A phenylalanine on a beta strand sits in the middle of this site on an ABM domain-containing protein from Alphaproteobacteria. The strand offers backbone groups for hydrogen bonding, and the helices and loops around it mix hydrophobic and charged side chains. The binder is a helical minibinder of 74 residues that meets this surface with its second and third helices.

Target sequence: MSKSALYIRHKAKPGRRDDVKRVWEKYARDYVSGSAGLLTYYYCCDDNDPDAVVVFQLAADLTSGQDFVRQPWFADYERETAALLAAPSEFLAATPQWVKGPAA

Starting binder: GPAELAGKVKELKDNIEKMSPNEALYRLYNIRSDLGHAIGDADDPEDVAAYERSLAILLEVQEPFLKRVEALKQ

Here is the predicted structure of the unmutated complex.
Amino acid sequence: MSKSALYIRHKAKPGRRDDVKRVWEKYARDYVSGSAGLLTYYYCCDDNDPDAVVVFQLAADLTSGQDFVRQPWFADYERETAALLAAPSEFLAATPQWVKGPAA
Amino acid sequence: GPAELAGKVKELKDNIEKMSPNEALYRLYNIRSDLGHAIGDADDPEDVAAYERSLAILLEVQEPFLKRVEALKQ
Repeated sequence: MSKSALYIRHKAKPGRRDDVKRVWEKYARDYVSGSAGLLTYYYCCDDNDPDAVVVFQLAADLTSGQDFVRQPWFADYERETAALLAAPSEFLAATPQWVKGPAA
Repeated sequence: GPAELAGKVKELKDNIEKMSPNEALYRLYNIRSDLGHAIGDADDPEDVAAYERSLAILLEVQEPFLKRVEALKQ
């Protein structure tokens, strides 16, 4: 199975970007840190939009990427995040065609 | 609105077995995100109830799909 990439964008309500980050840290950070199936994970603040978070996730395969949404805390994480957003989160699923570095 | 999102869920449900796994996951993630945001944003209780019904259907579509994808891992 090929590696699976996911690009995520969260547009927070004005002034709430740090709250979006804190919700992710509360629920997801330890899981992401310990996950063998998530090869690379960048949780980023958009330097050109003070309300936006962008995330890049590289999973070992499609099913490894799905383990995240099956976690018992995911519904709470999703609900608390959505309450802080100005618009629905955007997801783009992609299949890497070339990867540099240790995750290659 | 509620009718639009219910339509997206129905279209996914009707077509998910014909989609590649990546396309299906893309649609699942974004429809789920749309519904979650809409539930939190809606003022009319009838709209909230309609969104929650659509979310329940989406989750019923999601579970057998994820099991099928897991089975393909081997």

Nothing here has been assayed: all structures and effects on binding are a model's predictions. Each candidate is made from the working design, the best one so far, and compared with it.

The first candidate carries N22Y and H37M, both in helix 2. Binder N22 hydrogen bonds to target T95, while H37 lies along the target loop from L85 to P88 and hydrogen bonds to the backbone of L85 and A87. Predicted binding is far weaker, and the starting binder remains the working design. No reliable complex emerges. Lost hydrogen bonds are a plausible cause, but the two mutations cannot be judged separately.

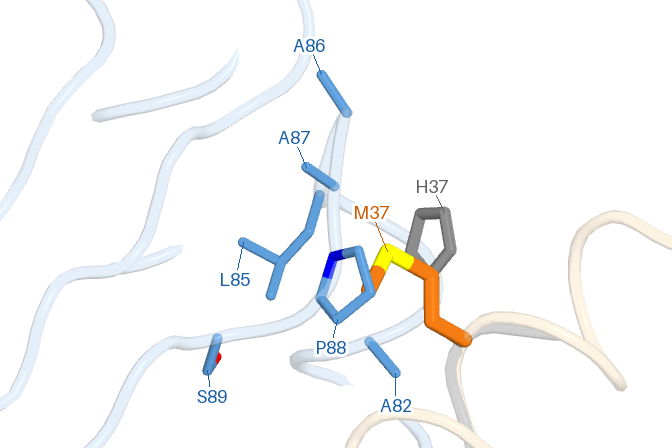
H37M overlaid on the earlier pose beside target L85 to P88, with the old side chain gray, the new one orange and target residues blue. In every panel, a dashed line is a polar contact in that particular model; the text counts only contacts that most of the models share.

N30R changes a helix 2 asparagine that rests against target F91, the central phenylalanine, and hydrogen bonds to its backbone. The mutation is computed to be highly unfavorable and is dropped. The binder's placement becomes uncertain; arginine may be too long for a position so close to the strand.

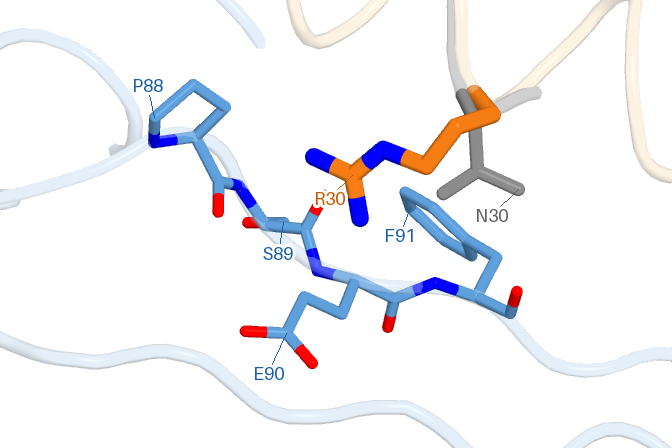
N30R superimposed on the earlier pose, near target P88, S89, E90 and F91.

H37I alters only the histidine that bonds to the backbone of target L85 and A87. This candidate is predicted to bind worse and is set aside. It has no dependable pose, but a branched aliphatic side chain probably fits the loop less well than a flat, polar ring.

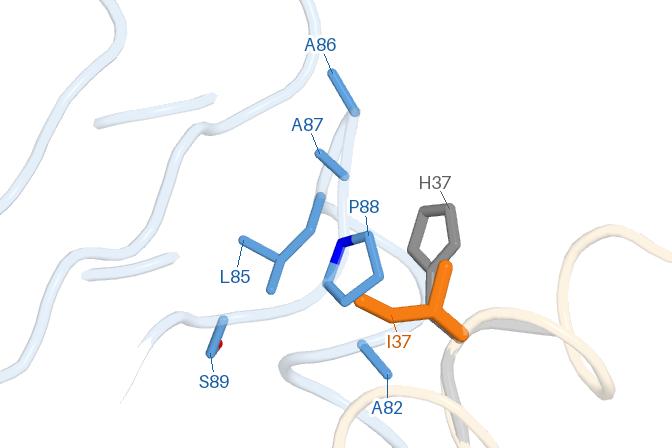
H37I overlaid on the earlier pose, along target L85, A86, A87 and P88.

In helix 3, E63R reverses the charge of a glutamate that forms a salt bridge with target R70. Predicted binding is sharply reduced, so E63 stays. Although the new contacts cannot be assigned, the likely cause is that attraction to R70 turns into repulsion.

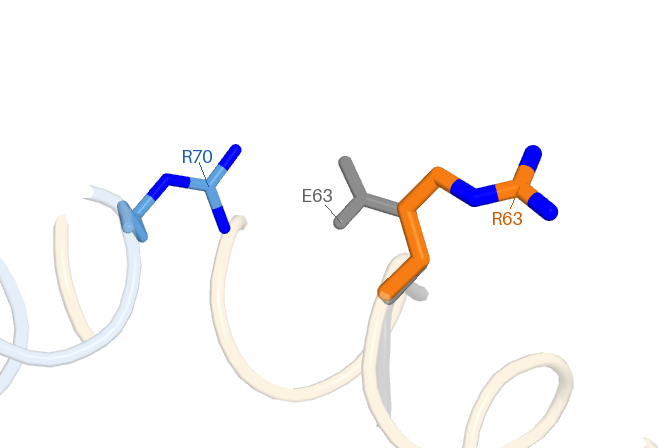
E63R placed on the earlier pose, with target R70.

R32G removes a helix 2 side chain that lies against target F74 and E78 and pairs with the charge of E78. The candidate is predicted to bind much worse and is discarded. The model finds no convincing arrangement for it. Glycine can supply neither the packing nor the salt bridge, and it may also loosen the helix.

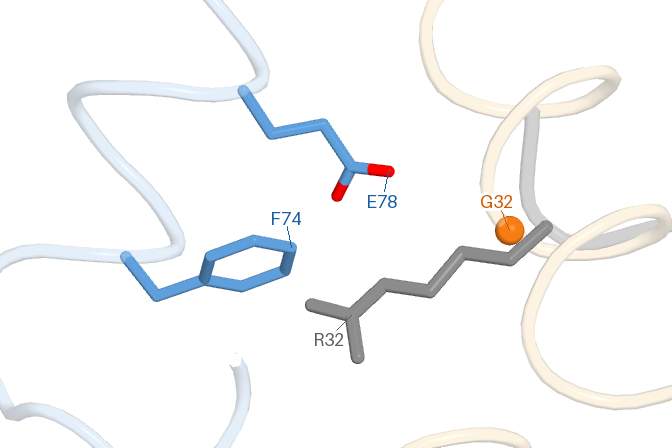
R32G with target F74 and E78.

Y29M replaces a helix 2 tyrosine that touches target L6 and F91 and hydrogen bonds to Q66. Predicted binding is stronger, and M29 enters the working design. Methionine keeps the L6 and F91 contacts without the hydrogen bond, while binder E70 gains a hydrogen bond to target T63. A slimmer, flexible side chain may fit this hydrophobic patch more easily than a rigid ring.

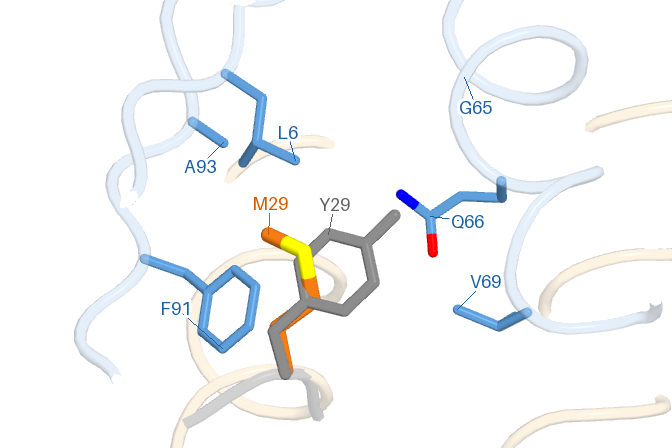
Y29M among target L6, Q66, V69 and F91.

Farther along helix 2, D41H changes an aspartate that has no consistent contact with the target. The mutation is computed to be favorable and is carried forward. H41 hydrogen bonds to target K13 and rests on A83, although binder H37 loses its bond to the L85 backbone. The gain probably comes from extending the interface through a previously idle position.

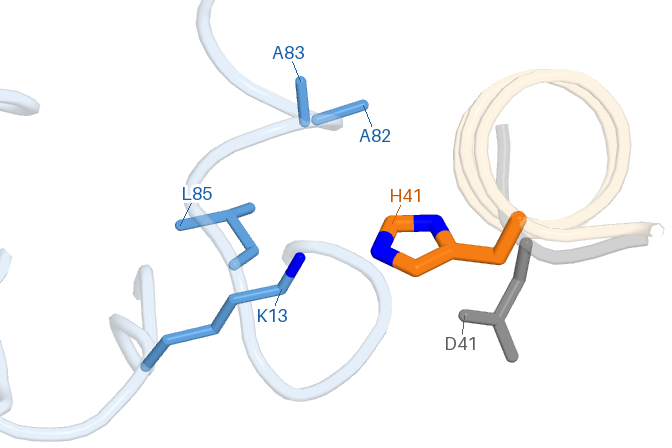
D41H near target K13, A82, A83 and L85.

L25V and Y26T shrink two neighbors in helix 2. Binder L25 contacts target L62, Q66 and A93, and Y26 covers F91 and L92. Predicted binding is improved, and both mutations are kept. V25 retains the leucine's partners. T26 leaves F91, still touches L92 and adds a hydrogen bond to the A93 backbone, while binder N22 settles against target A93 and A94. Smaller side chains may let the helix approach the strand, though neither mutation can be credited alone.

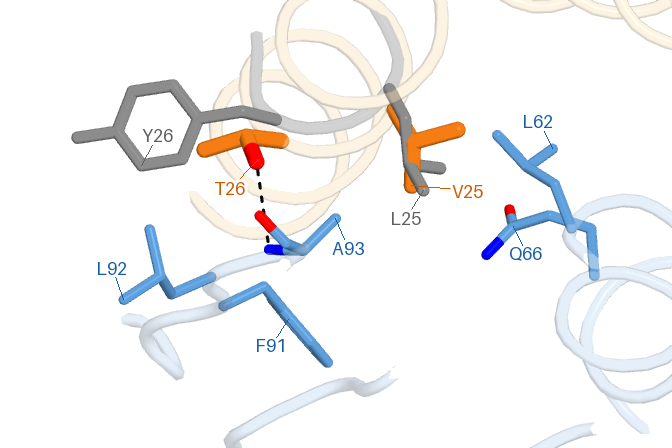
L25V and Y26T facing target L62, Q66, F91, L92 and A93.

R32L puts a hydrophobic residue in place of the arginine that engages target F74 and E78. Predicted binding is weaker, and the working design keeps R32. Leucine reaches F74 but loses E78. Binder M29 also shifts from target L6 to V69, and T26 parts from L92. Together with R32G, this suggests that hydrophobic contact cannot substitute for the charge pair.

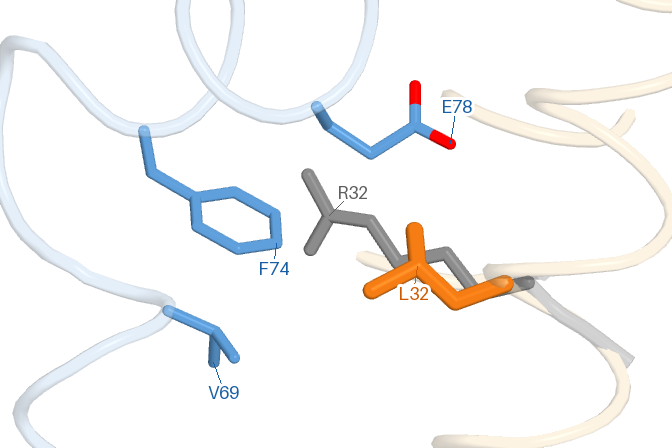
R32L beside target V69, F74 and E78.

G36T adds a side chain where a helix 2 glycine only grazes target A82. The candidate is predicted to bind better and becomes the working design. T36 sits against target E78, and binder M29 trades target L6 for F68 and V69. Threonine plausibly fills a small gap, and replacing glycine may also steady the helix.

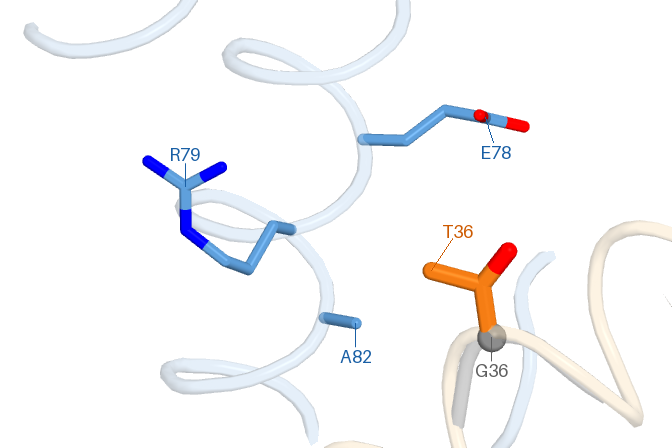
G36T opposite target E78, R79 and A82.

D34E lengthens a helix 2 aspartate that just brushes target P88. Predicted binding is essentially unchanged, so D34 remains. The glutamate makes fuller contact with P88, and binder H41 leans on target K13, but these additions at the rim appear to count for little.

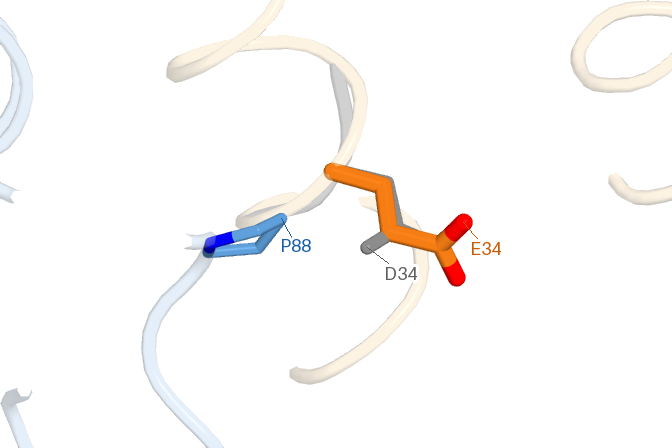
D34E next to target P88.

N30H comes paired with L72E. Binder N30 holds target F91 through packing and a backbone hydrogen bond, whereas L72, in helix 3, has no lasting target contact. The pair is computed to be strongly unfavorable and is not kept. H30 preserves both interactions and E72 stays off the target, but binder N22 loses target A93 and A94, and V25 loses A93. The larger ring may displace helix 2, or the glutamate may disturb the binder's own fold.

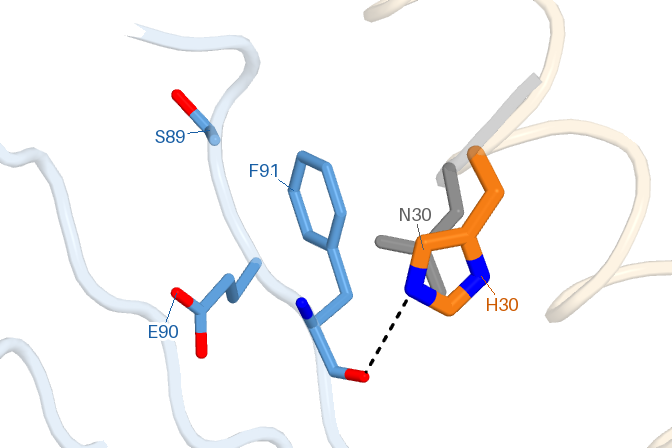
N30H against target S89, E90 and F91.

L66D puts a charge on a helix 3 position where leucine lies across target Q66 and R70. Predicted binding is reduced, and L66 is retained. D66 forms a salt bridge with R70 while binder E63 loses its own, and M29 slips from target F68 and V69 back to L6. The aspartate seems merely to take over an existing charge pair, at the cost of the leucine's packing.

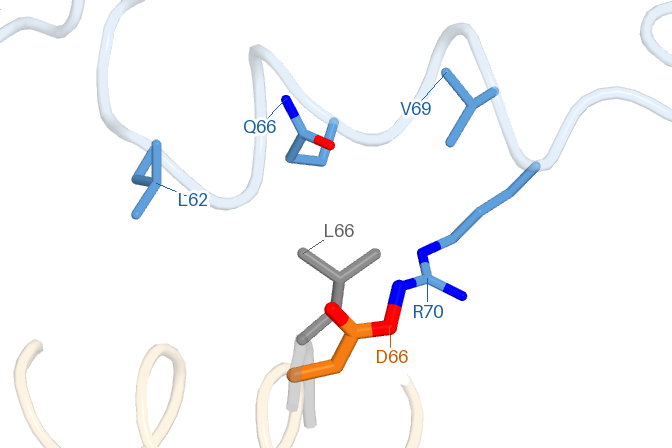
L66D with target L62, Q66, V69 and R70.

Near the end of helix 3, K73R replaces a lysine that touches target M1 and forms a salt bridge with D61. The mutation is computed to be about neutral and is not adopted. Arginine keeps the bridge but not the M1 contact, and binder V69 loses target T63. This end of the interface appears tolerant of small rearrangements.

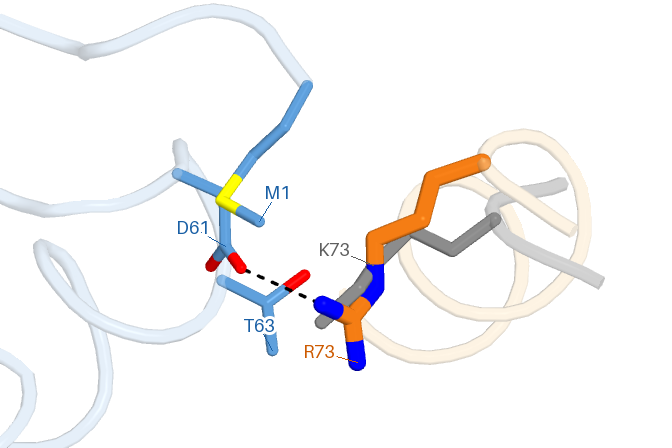
K73R near target M1, D61 and T63.

The next candidate combines N30D and H37F. In the working design, N30 is bonded to the backbone of target F91 and packed against that residue, and H37 rests on A87 and P88. The candidate is predicted to bind worse, and neither mutation is kept. D30 holds the hydrogen bond but loses the packing. F37 spreads over L85 to P88, and binder H41 swaps its bond to target K13 for one to the L85 backbone. Burying a charge beside the strand could be costly, as could losing the histidine's polarity.

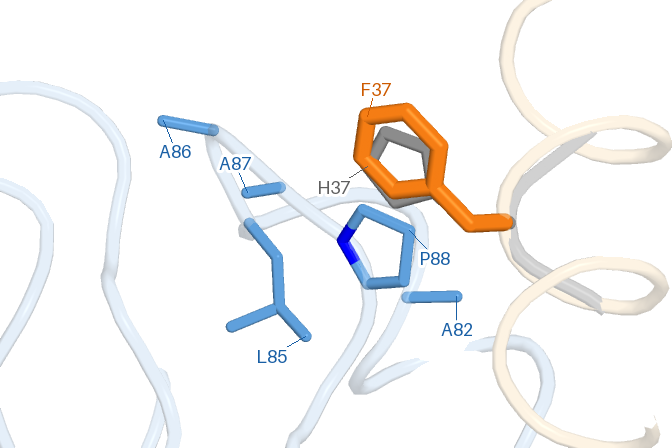
H37F alongside target A82 and L85 to P88.

M29Y and Q62F restore the binder's tyrosine and add a ring to helix 3. M29 contacts target F68, V69 and F91, while Q62 only skims Q66 and V69. Predicted binding is much weaker, and the working design stands. Y29 regains L6 and the Q66 hydrogen bond but lacks F68, and F62 hardly meets the target. Binder T26 and H41 lose their packing with L92 and A83, respectively. Crowding by tyrosine would agree with Y29M, though F62 may share the responsibility.

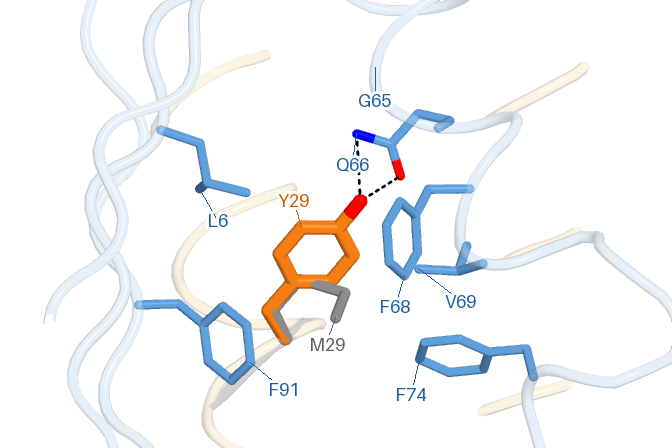
M29Y surrounded by target L6, Q66, F68, V69 and F91.

N30R is now made in the current working design, where the asparagine still contacts target F91 and its backbone. Predicted binding is greatly reduced, so N30 stays. Arginine keeps both interactions, yet packing is lost between binder T26 and target L92, M29 and F68, and E70 and T63. As with histidine, the extra bulk may be accommodated at the expense of contacts elsewhere.

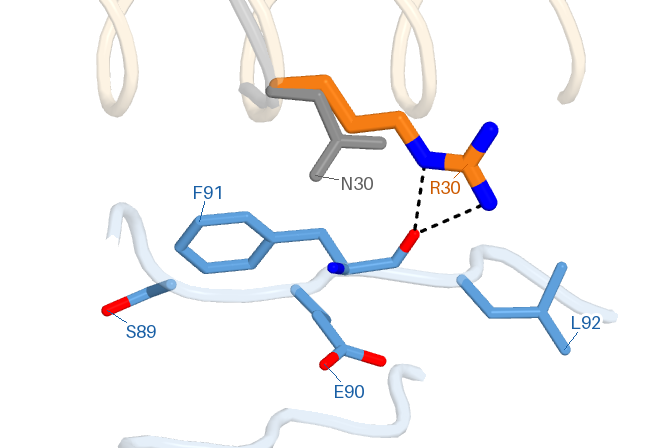
N30R beside target S89, E90, F91 and L92.

M29G and K73E remove the methionine that meets target F68, V69 and F91 and reverse the charge that pairs with target D61. The candidate is predicted to bind about as well as the working design, which stays in place. G29 scarcely reaches F91, and binder R32 picks up target V69. E73 sits near the like charge of D61 but hydrogen bonds to T63 and to the backbone of L62 and T63. These bonds may offset a loss at position 29, or avoiding bulk there may matter more than the methionine's packing.

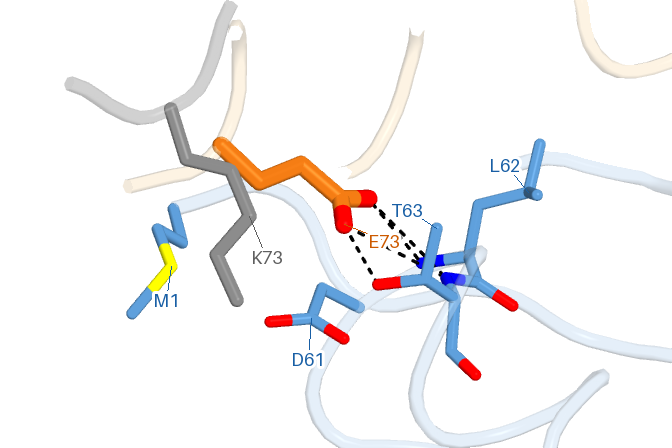
K73E among target M1, D61, L62 and T63.

K73M removes the charge from the lysine that contacts target M1 and D61. Predicted binding is little changed, and K73 remains. Methionine touches D61 without a salt bridge, which suggests that this probably solvent-exposed charge pair contributes little.

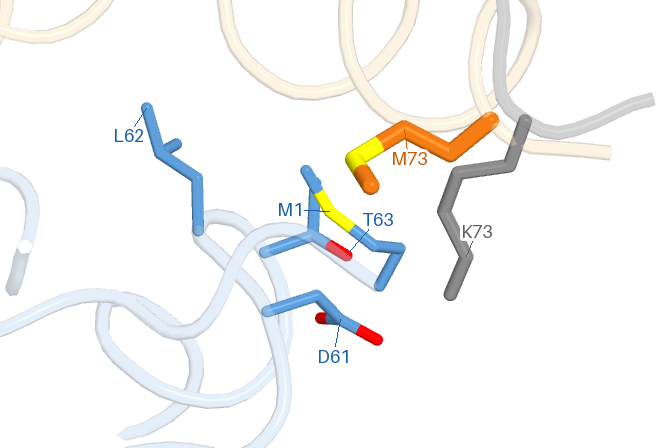
K73M with target M1, D61, L62 and T63.

The best design of the series is the one completed by G36T. It carries L25V, Y26T, Y29M, G36T and D41H, its interface is modelled with confidence, and its predicted binding is far stronger than that of the starting binder.

Final binder: GPAELAGKVKELKDNIEKMSPNEAVTRLMNIRSDLTHAIGHADDPEDVAAYERSLAILLEVQEPFLKRVEALKQ

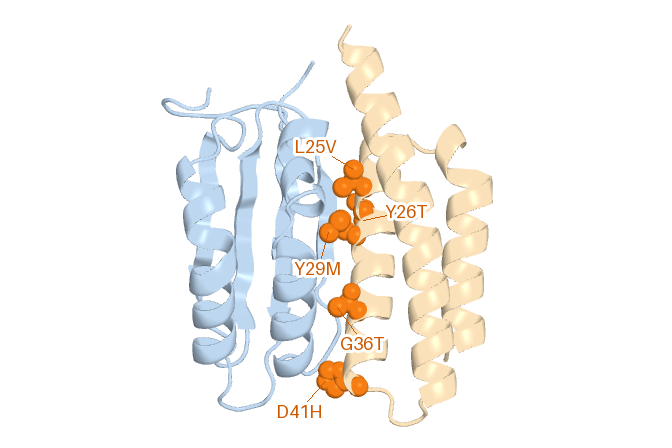
The whole final complex, with the target pale blue, the binder pale orange and side chains that differ from the start as orange spheres.

Against this target, the predictions favor a helix that lies along the F91 strand with compact, polar side chains. Binder T26, N30 and S33 hydrogen bond to the backbone of target A93, F91 and S89, respectively. Asparagine is preferred at 30, and valine at 25 with threonine at 26 is favored as a pair. At 29, flexible methionine suits the hydrophobic patch better than tyrosine. Farther along, the preferences are threonine over glycine at 36, histidine at 37 against the target loop, and histidine at 41 within reach of target K13.

On the target's helices, the predictions favor complementary charges backed by packing: binder R32 for target E78 and F74, E63 for R70, and a hydrophobic L66 across Q66 and R70. Binder positions 34 and 73 tolerate the substitutions tried. The changes to avoid are a long charged residue at 30, isoleucine at 37, an acid at 66, and any loss of the salt bridges made by R32 and E63.